# Editing a nanobody against an archaeal nucleotidyltransferase domain

The target is a nucleotidyltransferase domain-containing protein from a Candidatus Bathyarchaeota archaeon, and the sequence may cover just one domain. The binder is a 116-residue nanobody.

Target sequence: MNYGRKRLEQLKNYRQIAQKVKEIVQKRLGNVEVYVFGSVIENKATASSDIDLLIITENIEKEEAQKLKAAIIESIDAPIELHITSKSSFENWYKKFITKMEKIA

Starting nanobody: QVQLQESGGGLVQAGGSLRLSCVASGRSLEDLLVVWFRQAPGKERKFVAAILGRRTFYAESVKGRFTISRDNAKNTVHLQMNSLKPEDTAVYYCHSIDGVTGKTYWGKGTQVTVSS

In silico complex, binder last:
């Protein structure tokens, strides 16, 4: 089986996958921002890579965030890694380290 | 209630290695941004390395010499420090950030002293 080839194709199509994630998140949470970062946007992805998605939202509780991640992982057959953060945590901490990001429209 | 405990510091000669550990109790580190900072006497705390999920980030001064890693089974983040220099002498702090809630946690620090 060519799971590696399937994963490489998914990594090449990361924008389409990220758009599906954004649609799910918007339906649940309303106005959110979704970004992709990491090896896929730097043209350095390998078969072991993930699609790293940053979801910035203002008002989600920890339990709701966990349920949302589980729902997305169940509904999307792709190697995604989900990171949910508030706007303030993003500005105070995440932005300092994640220097290259692609916003999903 | 959440506590971070650093260990692994000590006195080492230049060129040597140390392995720091940050063990959490009261909460899993798996979903948190975990950052190592260091602070030399009389200076501000400086970023050293961070881990978010499987992604790692390094200050330019430590790239190629330091490696941050996570062991979720032991609820521990490590900082492997190789090719140590006197300039690496500092108290090293483990810091964790819950991006969803905004809560942050600090360890008490562990001293690293590198002699020439």
């Amino acid at each position: 089986m060519n799971y590696g080839r399937k994963r490489l194709e998914q990594l090449k199509n990361y924008r389409q996958i990220a758009q599906k994630v954004k649609e799910i998140v918007q339906k649940r949470l309303g106005n959110v921002e979704v970004y992709v970062f990491g090896s896929v946007i730097e043209n350095k992805a390998t078969a072991s890579s993930d699609i790293d998605l940053l979801i910035i939202t203002e008002n989600i509780e920890k339990e709701e965030a966990q349920k949302l991640k589980a729902a997305i992982i169940e509904s999307i057959d792709a190697p995604i890694e989900l990171h949910i953060t508030s706007k303030s945590s993003f500005e105070n901490w995440y932005k300092k380290f994640i220097t290259k990001m692609e916003k999903i429209a | 209630q959440v506590q971070l405990q650093e260990s692994g510091g000590g006195l080492v000669q230049a060129g040597g290695s140390l392995r720091l550990s940050c063990v959490a109790s009261g909460r899993s580190l798996e979903d948190l941004l975990v950052v190592w900072f260091r602070q030399a006497p009389g200076k501000e705390r400086k970023f050293v390395a961070a881990i978010l999920g499987r992604r790692t980030f390094y200050a330019e001064s430590v790239k190629g010499r330091f490696t941050i890693s996570r062991d979720n089974a032991k609820n521990t983040v490590h900082l492997q420090m190789n090719s140590l220099k006197p300039e690496d002498t500092a108290v090293y702090y483990c810091h964790s950030i819950d991006g969803v809630t905004g809560k942050t946690y600090w360890g008490k620090g562990t001293q690293v002293t590198v002699s020439s």

The target's site spans helices, strands and loops. It includes an aromatic helical patch (Trp93, Tyr94, Phe97), a strand-and-loop stretch (His83 to Ser86), acidic Asp50 and Asp52, and basic Lys62 and Lys69. Numbering is sequential along each chain, with no antibody scheme.

Every structure and binding outcome here is computed, and none is measured. Each variant is compared with its parent, the best design so far. Edited residues always belong to the binder.

## Phe57→Tyr

In CDR2, Phe57 rests against target Phe97 and Ile98. What is the net effect on binding of making it tyrosine?

Prediction: A net gain, so this variant becomes the parent.

Tyr57 keeps the target's Phe97, while binder Leu52 takes over Ile98 and binder Arg54 hydrogen-bonds to the backbone of target Ser48. Some contacts elsewhere disappear. The hydroxyl has no evident partner, so the benefit may be indirect.

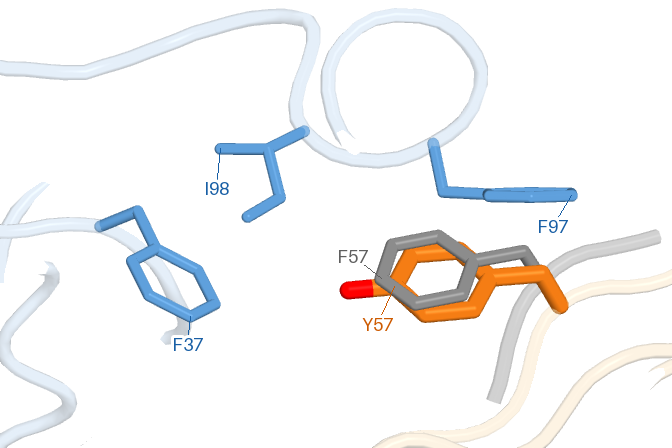
Phe57→Tyr beside target Phe37, Phe97 and Ile98, with the old side chain gray, the new one orange and target residues blue. The close-ups each come from a single predicted structure, whose polar contacts are dashed; only those that persist from model to model count as bonds in the text.

## Leu29→Ile, Glu30→Lys and Leu32→His

None of these CDR1 residues touches the target consistently. What's the binding verdict on changing all three?

Prediction: Favorable, with stronger binding. All three edits carry forward into the new parent.

His32 only grazes target Lys62 and Tyr94, and the other two still make no lasting contact. However, binder Asp31 and Asp98 now form salt bridges with Lys62, and binder Arg27 no longer sits near that like charge. Better charge pairing plausibly explains the gain, though no single edit can claim it.

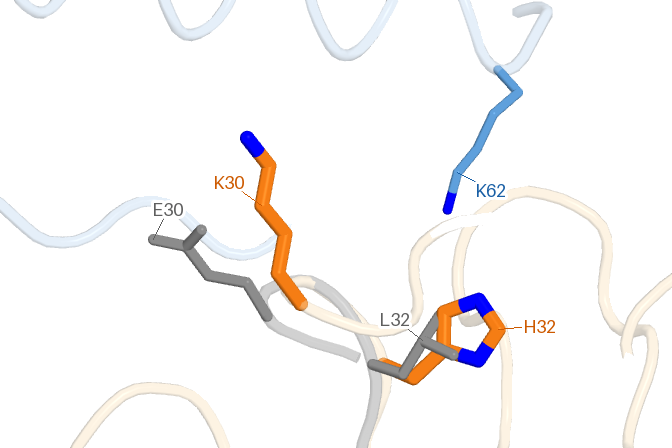
Leu32→His and Glu30→Lys with target Lys62.

## Arg55→Gly, Tyr57→Trp and Ile97→Leu

Arg55 in CDR2 lies against target Phe37 and Gly38 and forms salt bridges with Glu42 and Asp52. Tyr57 contacts target Phe97, and Ile97 in CDR3 contacts target Trp93. How does this variant fare against the parent?

Prediction: It fares worse, and the parent stays.

Gly55 gives up the salt bridges. Trp57 and Leu97 reach more of the target, but binder Leu33 and Ala50 lose target Phe97. The bulkier ring may displace its neighbors, although the edits' effects can't be separated.

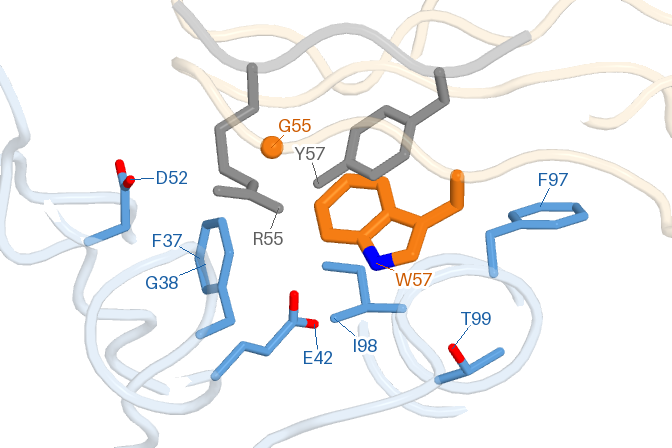
Arg55→Gly and Tyr57→Trp near target Phe37, Glu42, Asp52 and Phe97.

## Ile97→Val

Ile97 leans on target Trp93. What is the net effect of trimming it to valine?

Prediction: Essentially none, so isoleucine stays.

Valine still reaches Trp93, suggesting that a smaller branched side chain covers the ring adequately.

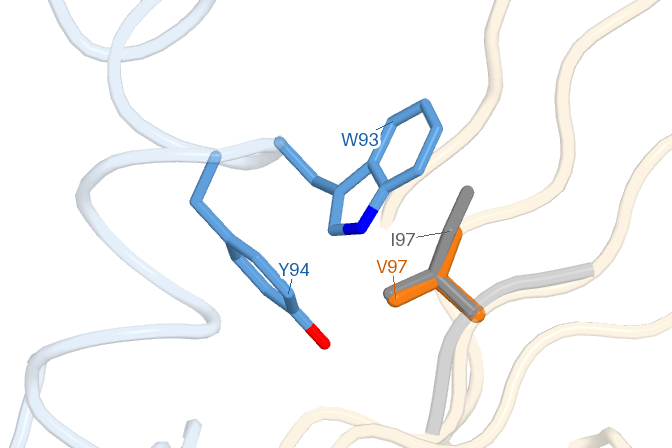
Ile97→Val beside target Trp93 and Tyr94.

## Thr104→Asp

Thr104 in CDR3 also lies against target Trp93. What's the verdict on an aspartate here?

Prediction: Indifferent, with no real change in binding. The parent stands.

Asp104 hardly reaches the ring, so this contact probably contributes little.

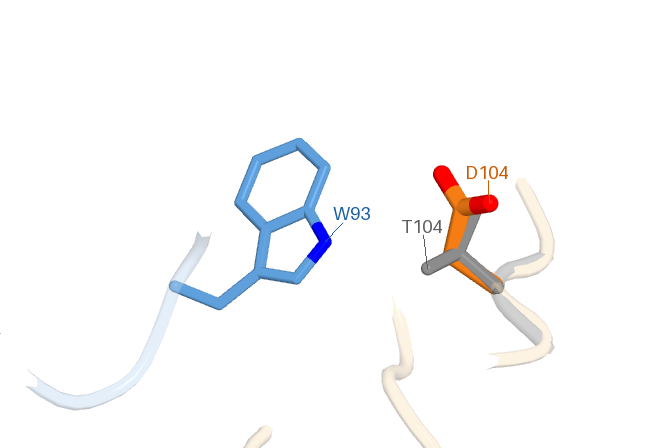
Thr104→Asp beside target Trp93.

## Gly53→Lys

Gly53 in CDR2 just brushes target Glu81 and His83. How does a lysine compare?

Prediction: It fares worse and is dropped.

Lys53 contacts both residues and forms a salt bridge with Glu81, but it also approaches the target's positive Lys69. Meanwhile, binder Asp31, Asp98 and Val100 lose contacts with target Lys62. Repulsion and those losses may outweigh the new ion pair.

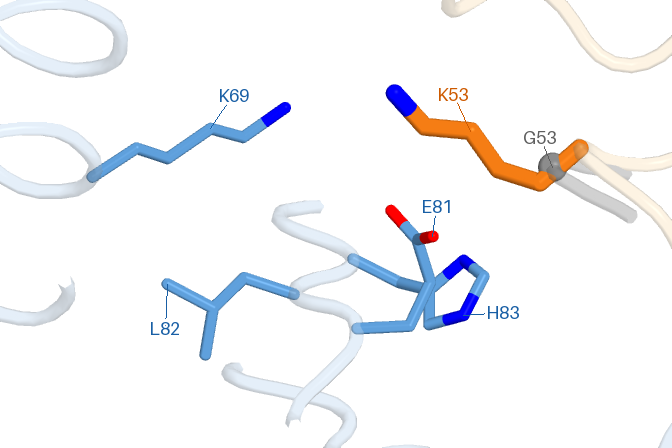
Gly53→Lys among target Lys69, Glu81 and His83.

## Gly99→Ala

The backbone of Gly99 in CDR3 hydrogen-bonds to the backbone of target Ser86, and to Ser89 and Tyr94. What is the net effect of adding a methyl group?

Prediction: A large loss in binding, so glycine stays.

Ala99 presses against target Thr85 and Tyr94 and keeps the serine bonds. Its bond to Tyr94 goes, and binder Val100 loses target Ala65. The loop probably needs glycine's small size or backbone freedom to seat properly.

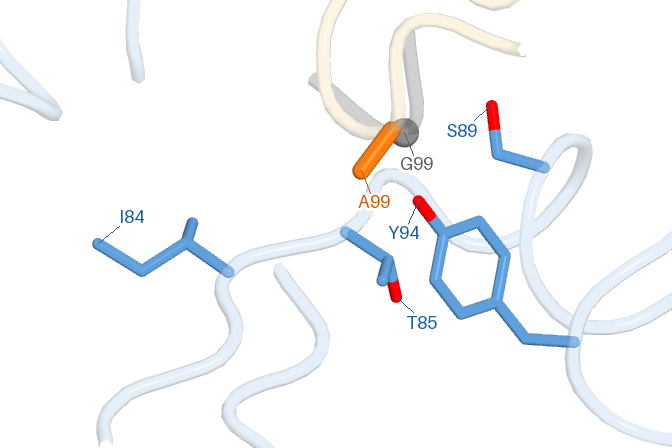
Gly99→Ala near target Thr85, Ser89 and Tyr94.

## Ile97→Phe

Ile97's partner is target Trp93. What's the verdict on an aromatic replacement?

Prediction: Unfavorable, with weaker binding. The parent is kept.

Phe97 on the binder spreads across target Ser89, Trp93 and Tyr94, but binder Val35 and Thr104 lose their hold on the aromatic patch. Since valine is tolerated, excess bulk is the likely problem.

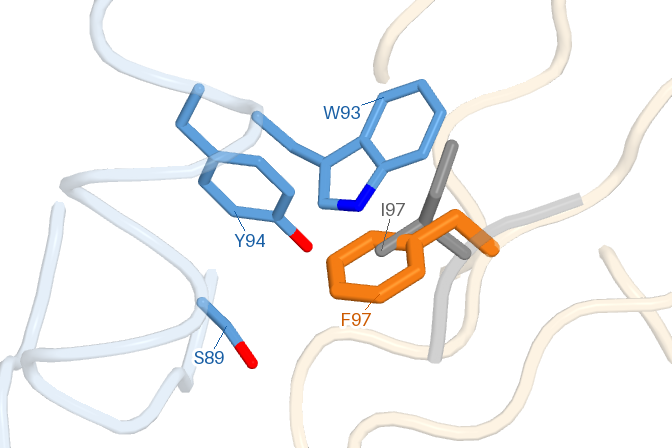
Ile97→Phe against target Ser89, Trp93 and Tyr94.

## Arg54→Tyr, Gly99→Tyr and Val100→Ser

Arg54 in CDR2 pairs with target Asp50. In CDR3, Gly99 supplies backbone hydrogen bonds, and Val100 nestles against target Lys62, Ala65 and Ile84. How does this variant fare?

Prediction: Far worse, and it is discarded.

The model cannot place this binder reliably, so its contacts can't be interpreted. Tyrosine is a natural suspect at a position where even alanine is costly, but the other edits may contribute.

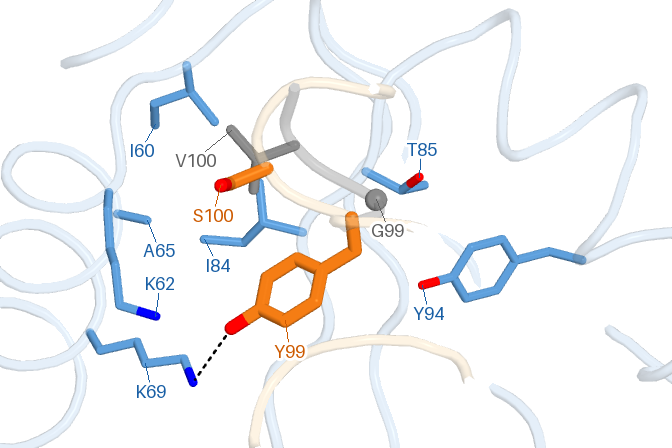
Gly99→Tyr and Val100→Ser with target Lys62, Ala65, Ile84 and Tyr94.

## Ile29→Leu, Arg55→Asn and Gly102→Asp

Ile29 has no regular partner, Arg55 bridges to target Glu42 and Asp52, and Gly102 in CDR3 skims target Ser89. What is the net effect of these edits?

Prediction: No appreciable change, so the parent remains.

Asn55 hydrogen-bonds to target Asp52, and Asp102 to target Ser86 and Ser89. These bonds may offset the lost salt bridges, including the one between binder Asp31 and target Lys62.

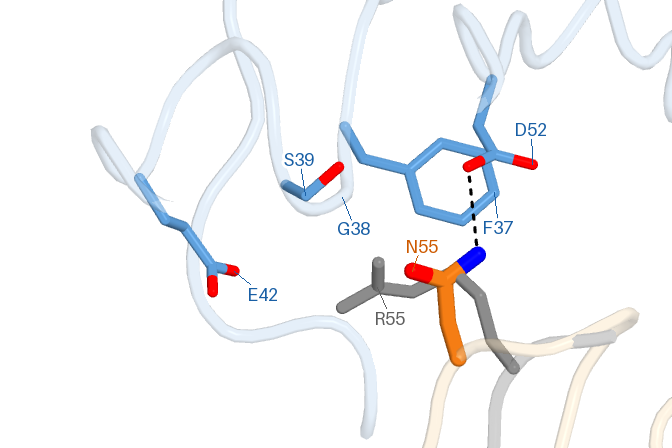
Arg55→Asn near target Phe37, Glu42 and Asp52.

## Arg55→Asn

Arg55 touches target Phe37 and Gly38 as well as those two acids. What's the verdict on asparagine alone?

Prediction: Indifferent, and arginine is retained.

Asn55 keeps the contact with Phe37 and hydrogen-bonds to Asp52. A neutral hydrogen-bond donor apparently serves about as well as a positive charge.

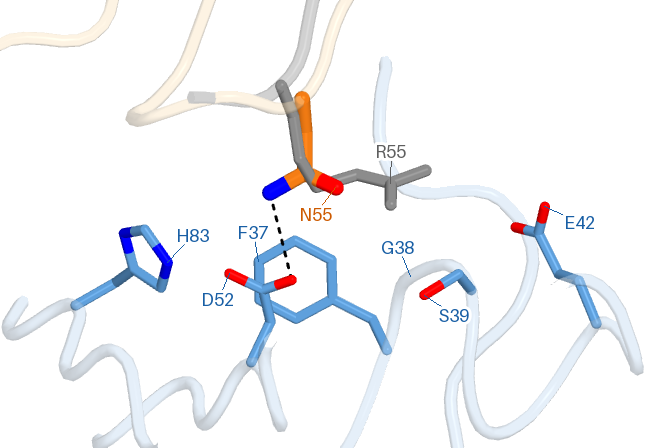
Arg55→Asn alone, with target Phe37, Gly38, Glu42 and Asp52.

## Tyr57→Leu, Gly99→Thr and Val100→Thr

Tyr57 meets target Phe97, Gly99 bonds to target Ser86, Ser89 and Tyr94, and Val100 sits by target Ala65 and Ile84. How does this combination compare with the parent?

Prediction: It fares far worse and goes no further.

Both threonines find hydrogen bonds, but the binder shifts. Its Leu33 loses target Tyr94, and its Val35 and Phe47 lose target Phe97. New polar contacts seem poor compensation for disturbed hydrophobic packing.

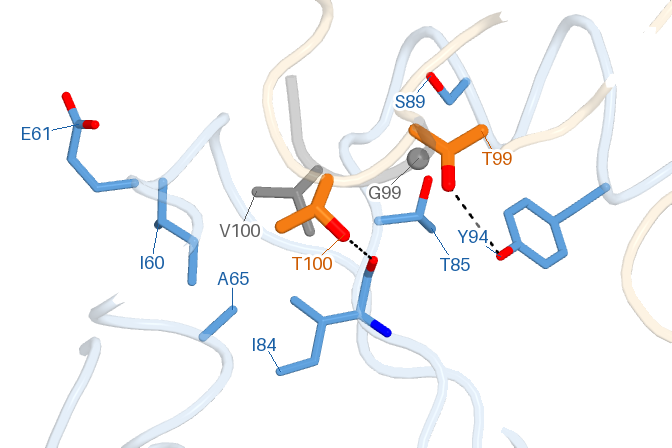
Val100→Thr and Gly99→Thr near target Ile60, Ile84, Ser89 and Tyr94.

## His32→Trp

His32 lightly touches target Lys62 and Tyr94. What is the net effect of a larger ring?

Prediction: A net loss, so histidine stays.

Trp32 finds no stable contact. Binder Asp31 and Asp98 lose their salt bridges to target Lys62, and binder Arg27 returns to its vicinity. Position 32 may therefore matter by organizing its neighbors.

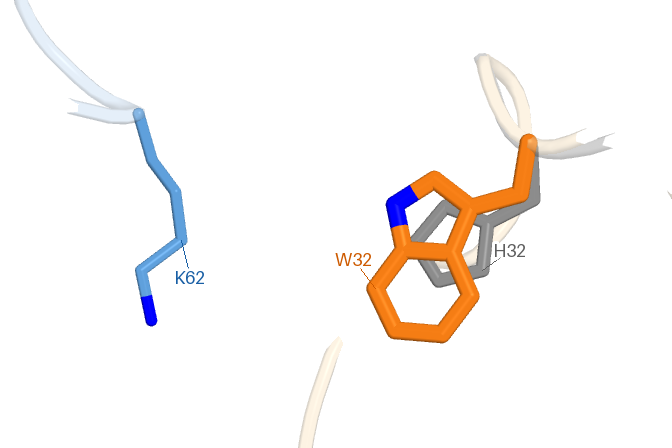
His32→Trp with target Lys62.

## Leu33→Val, Arg55→Glu and Ile97→Met

Leu33 in CDR1 spans target Trp93, Tyr94 and Phe97. Arg55 pairs with the target's acids, and Ile97 touches Trp93. What's the verdict on this trio?

Prediction: Strongly unfavorable, leaving the parent in place.

Val33 no longer reaches Trp93, Glu55 puts a negative charge beside target Asp52, and Met97 extends to target Ser89 and Tyr94. Lost packing and repulsion are both plausible causes.

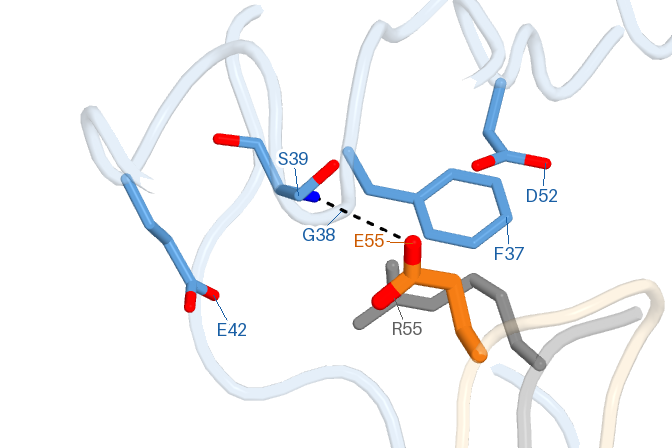
Arg55→Glu near target Ser39, Glu42 and Asp52.

## Asp98→Ser, Val100→Arg and Thr101→Val

In CDR3, Asp98 forms a salt bridge with target Lys62, and Thr101 grazes that lysine. Val100 contacts it along with target Ala65 and Ile84. How does this variant fare?

Prediction: Far worse, so none of the edits is kept.

Lys62 loses its bridges to binder positions 31 and 98. Arg100 lies along target Ile60, Glu61 and Lys62, leaving Ala65 behind. Removing an acid and adding a base probably suits this lysine poorly.

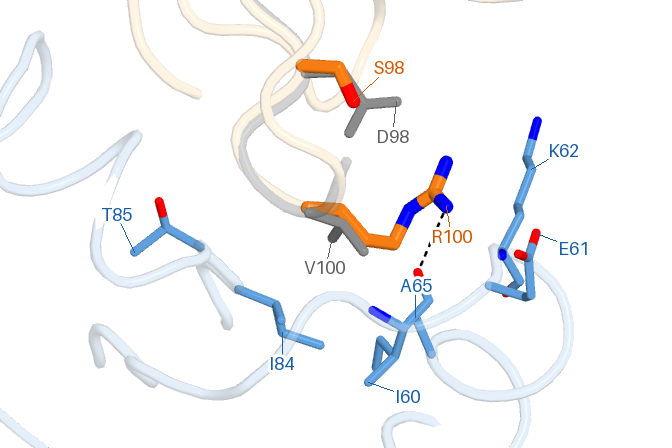
Val100→Arg and Asp98→Ser around target Ile60, Glu61, Lys62 and Ala65.

## Tyr57→Ala, Asp98→Glu and Gly99→Ala

Tyr57 rests on target Phe97, Asp98 pairs with target Lys62, and Gly99 bonds to target Ser86, Ser89 and Tyr94. What is the net effect of replacing them?

Prediction: A large loss, and the parent holds.

Ala57 scarcely reaches Phe97, and Glu98 touches Lys62 without a salt bridge. Binder Val100 again loses target Ala65. Gly99→Ala is very costly alone and could account for much of this result.

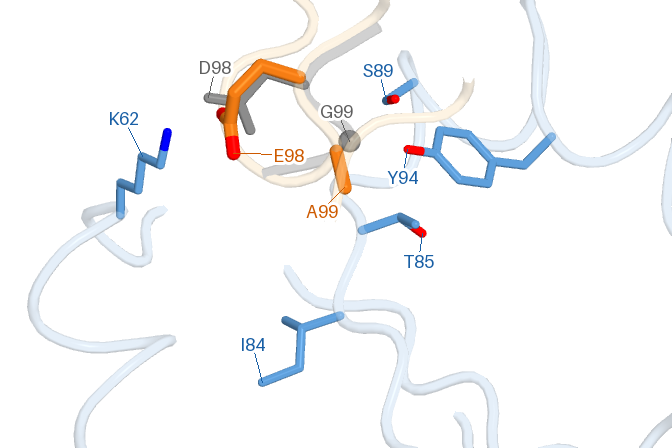
Gly99→Ala and Asp98→Glu near target Lys62, Thr85 and Tyr94.

## Ile29→Leu, His32→Phe and Tyr57→Phe

Ile29 has no steady partner, His32 brushes target Lys62 and Tyr94, and Tyr57 contacts target Phe97. What's the verdict on these edits?

Prediction: Much weaker binding, so the parent is unchanged.

The edited residues' contacts change little, but the salt bridges from binder Asp31 to target Lys62 and from binder Arg55 to target Glu42 disappear. Val100 also loses target Ala65. Contacts alone don't clearly explain so large a drop.

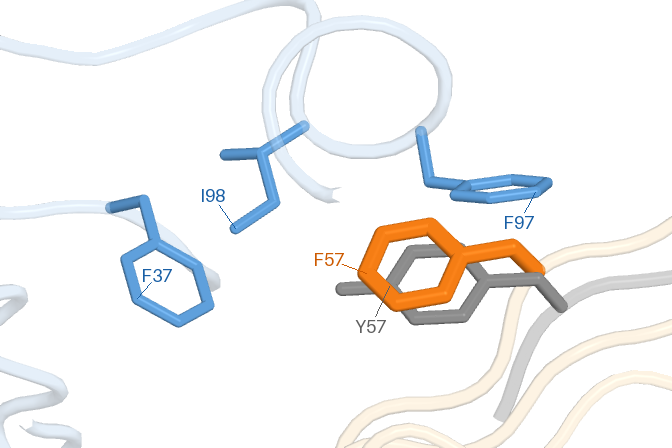
Tyr57→Phe beside target Phe37, Phe97 and Ile98.

## The resulting design

The best design carries Leu29→Ile, Glu30→Lys, Leu32→His and Phe57→Tyr. It is predicted to bind far better than the starting nanobody, with a confidently modelled interface.

Final nanobody: QVQLQESGGGLVQAGGSLRLSCVASGRSIKDHLVVWFRQAPGKERKFVAAILGRRTYYAESVKGRFTISRDNAKNTVHLQMNSLKPEDTAVYYCHSIDGVTGKTYWGKGTQVTVSS

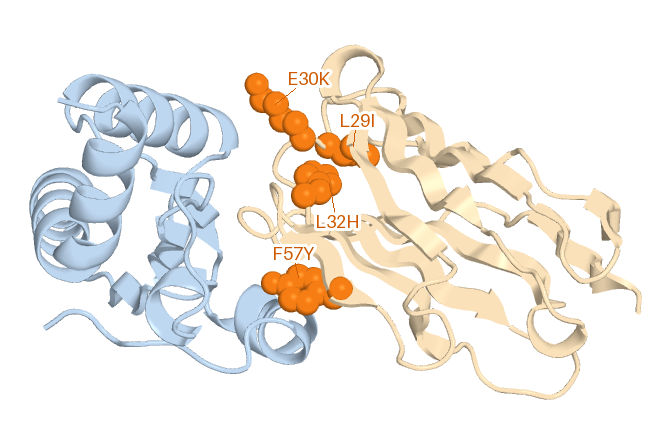
The final complex, with the target pale blue, the binder pale orange and side chains that differ from the start as orange spheres.

## What this target wants

The predictions favor close hydrophobic packing on the target's Trp93, Tyr94 and Phe97. The binder supplies it through Leu33, Val35, Phe47, Ala50, Leu52, Tyr57 and a compact branched residue, isoleucine or valine, at 97. Tyrosine is preferred to phenylalanine at 57.

In CDR3, they favor glycine at 99, whose backbone bonds to target Ser86, Ser89 and Tyr94. Valine at 100 fits against target Ala65 and Ile84, though it is never changed in isolation.

Around the target's charges, they favor binder Asp31 and Asp98 facing Lys62, with His32 nearby, and Arg54 facing Asp50. Either arginine or asparagine at 55 suits target Asp52.

They argue against any side chain at 99, large rings at 32 or 97, lysine at 53 and probably an acid at 55. Added contacts are not enough when the surrounding packing and charge pairs are disturbed.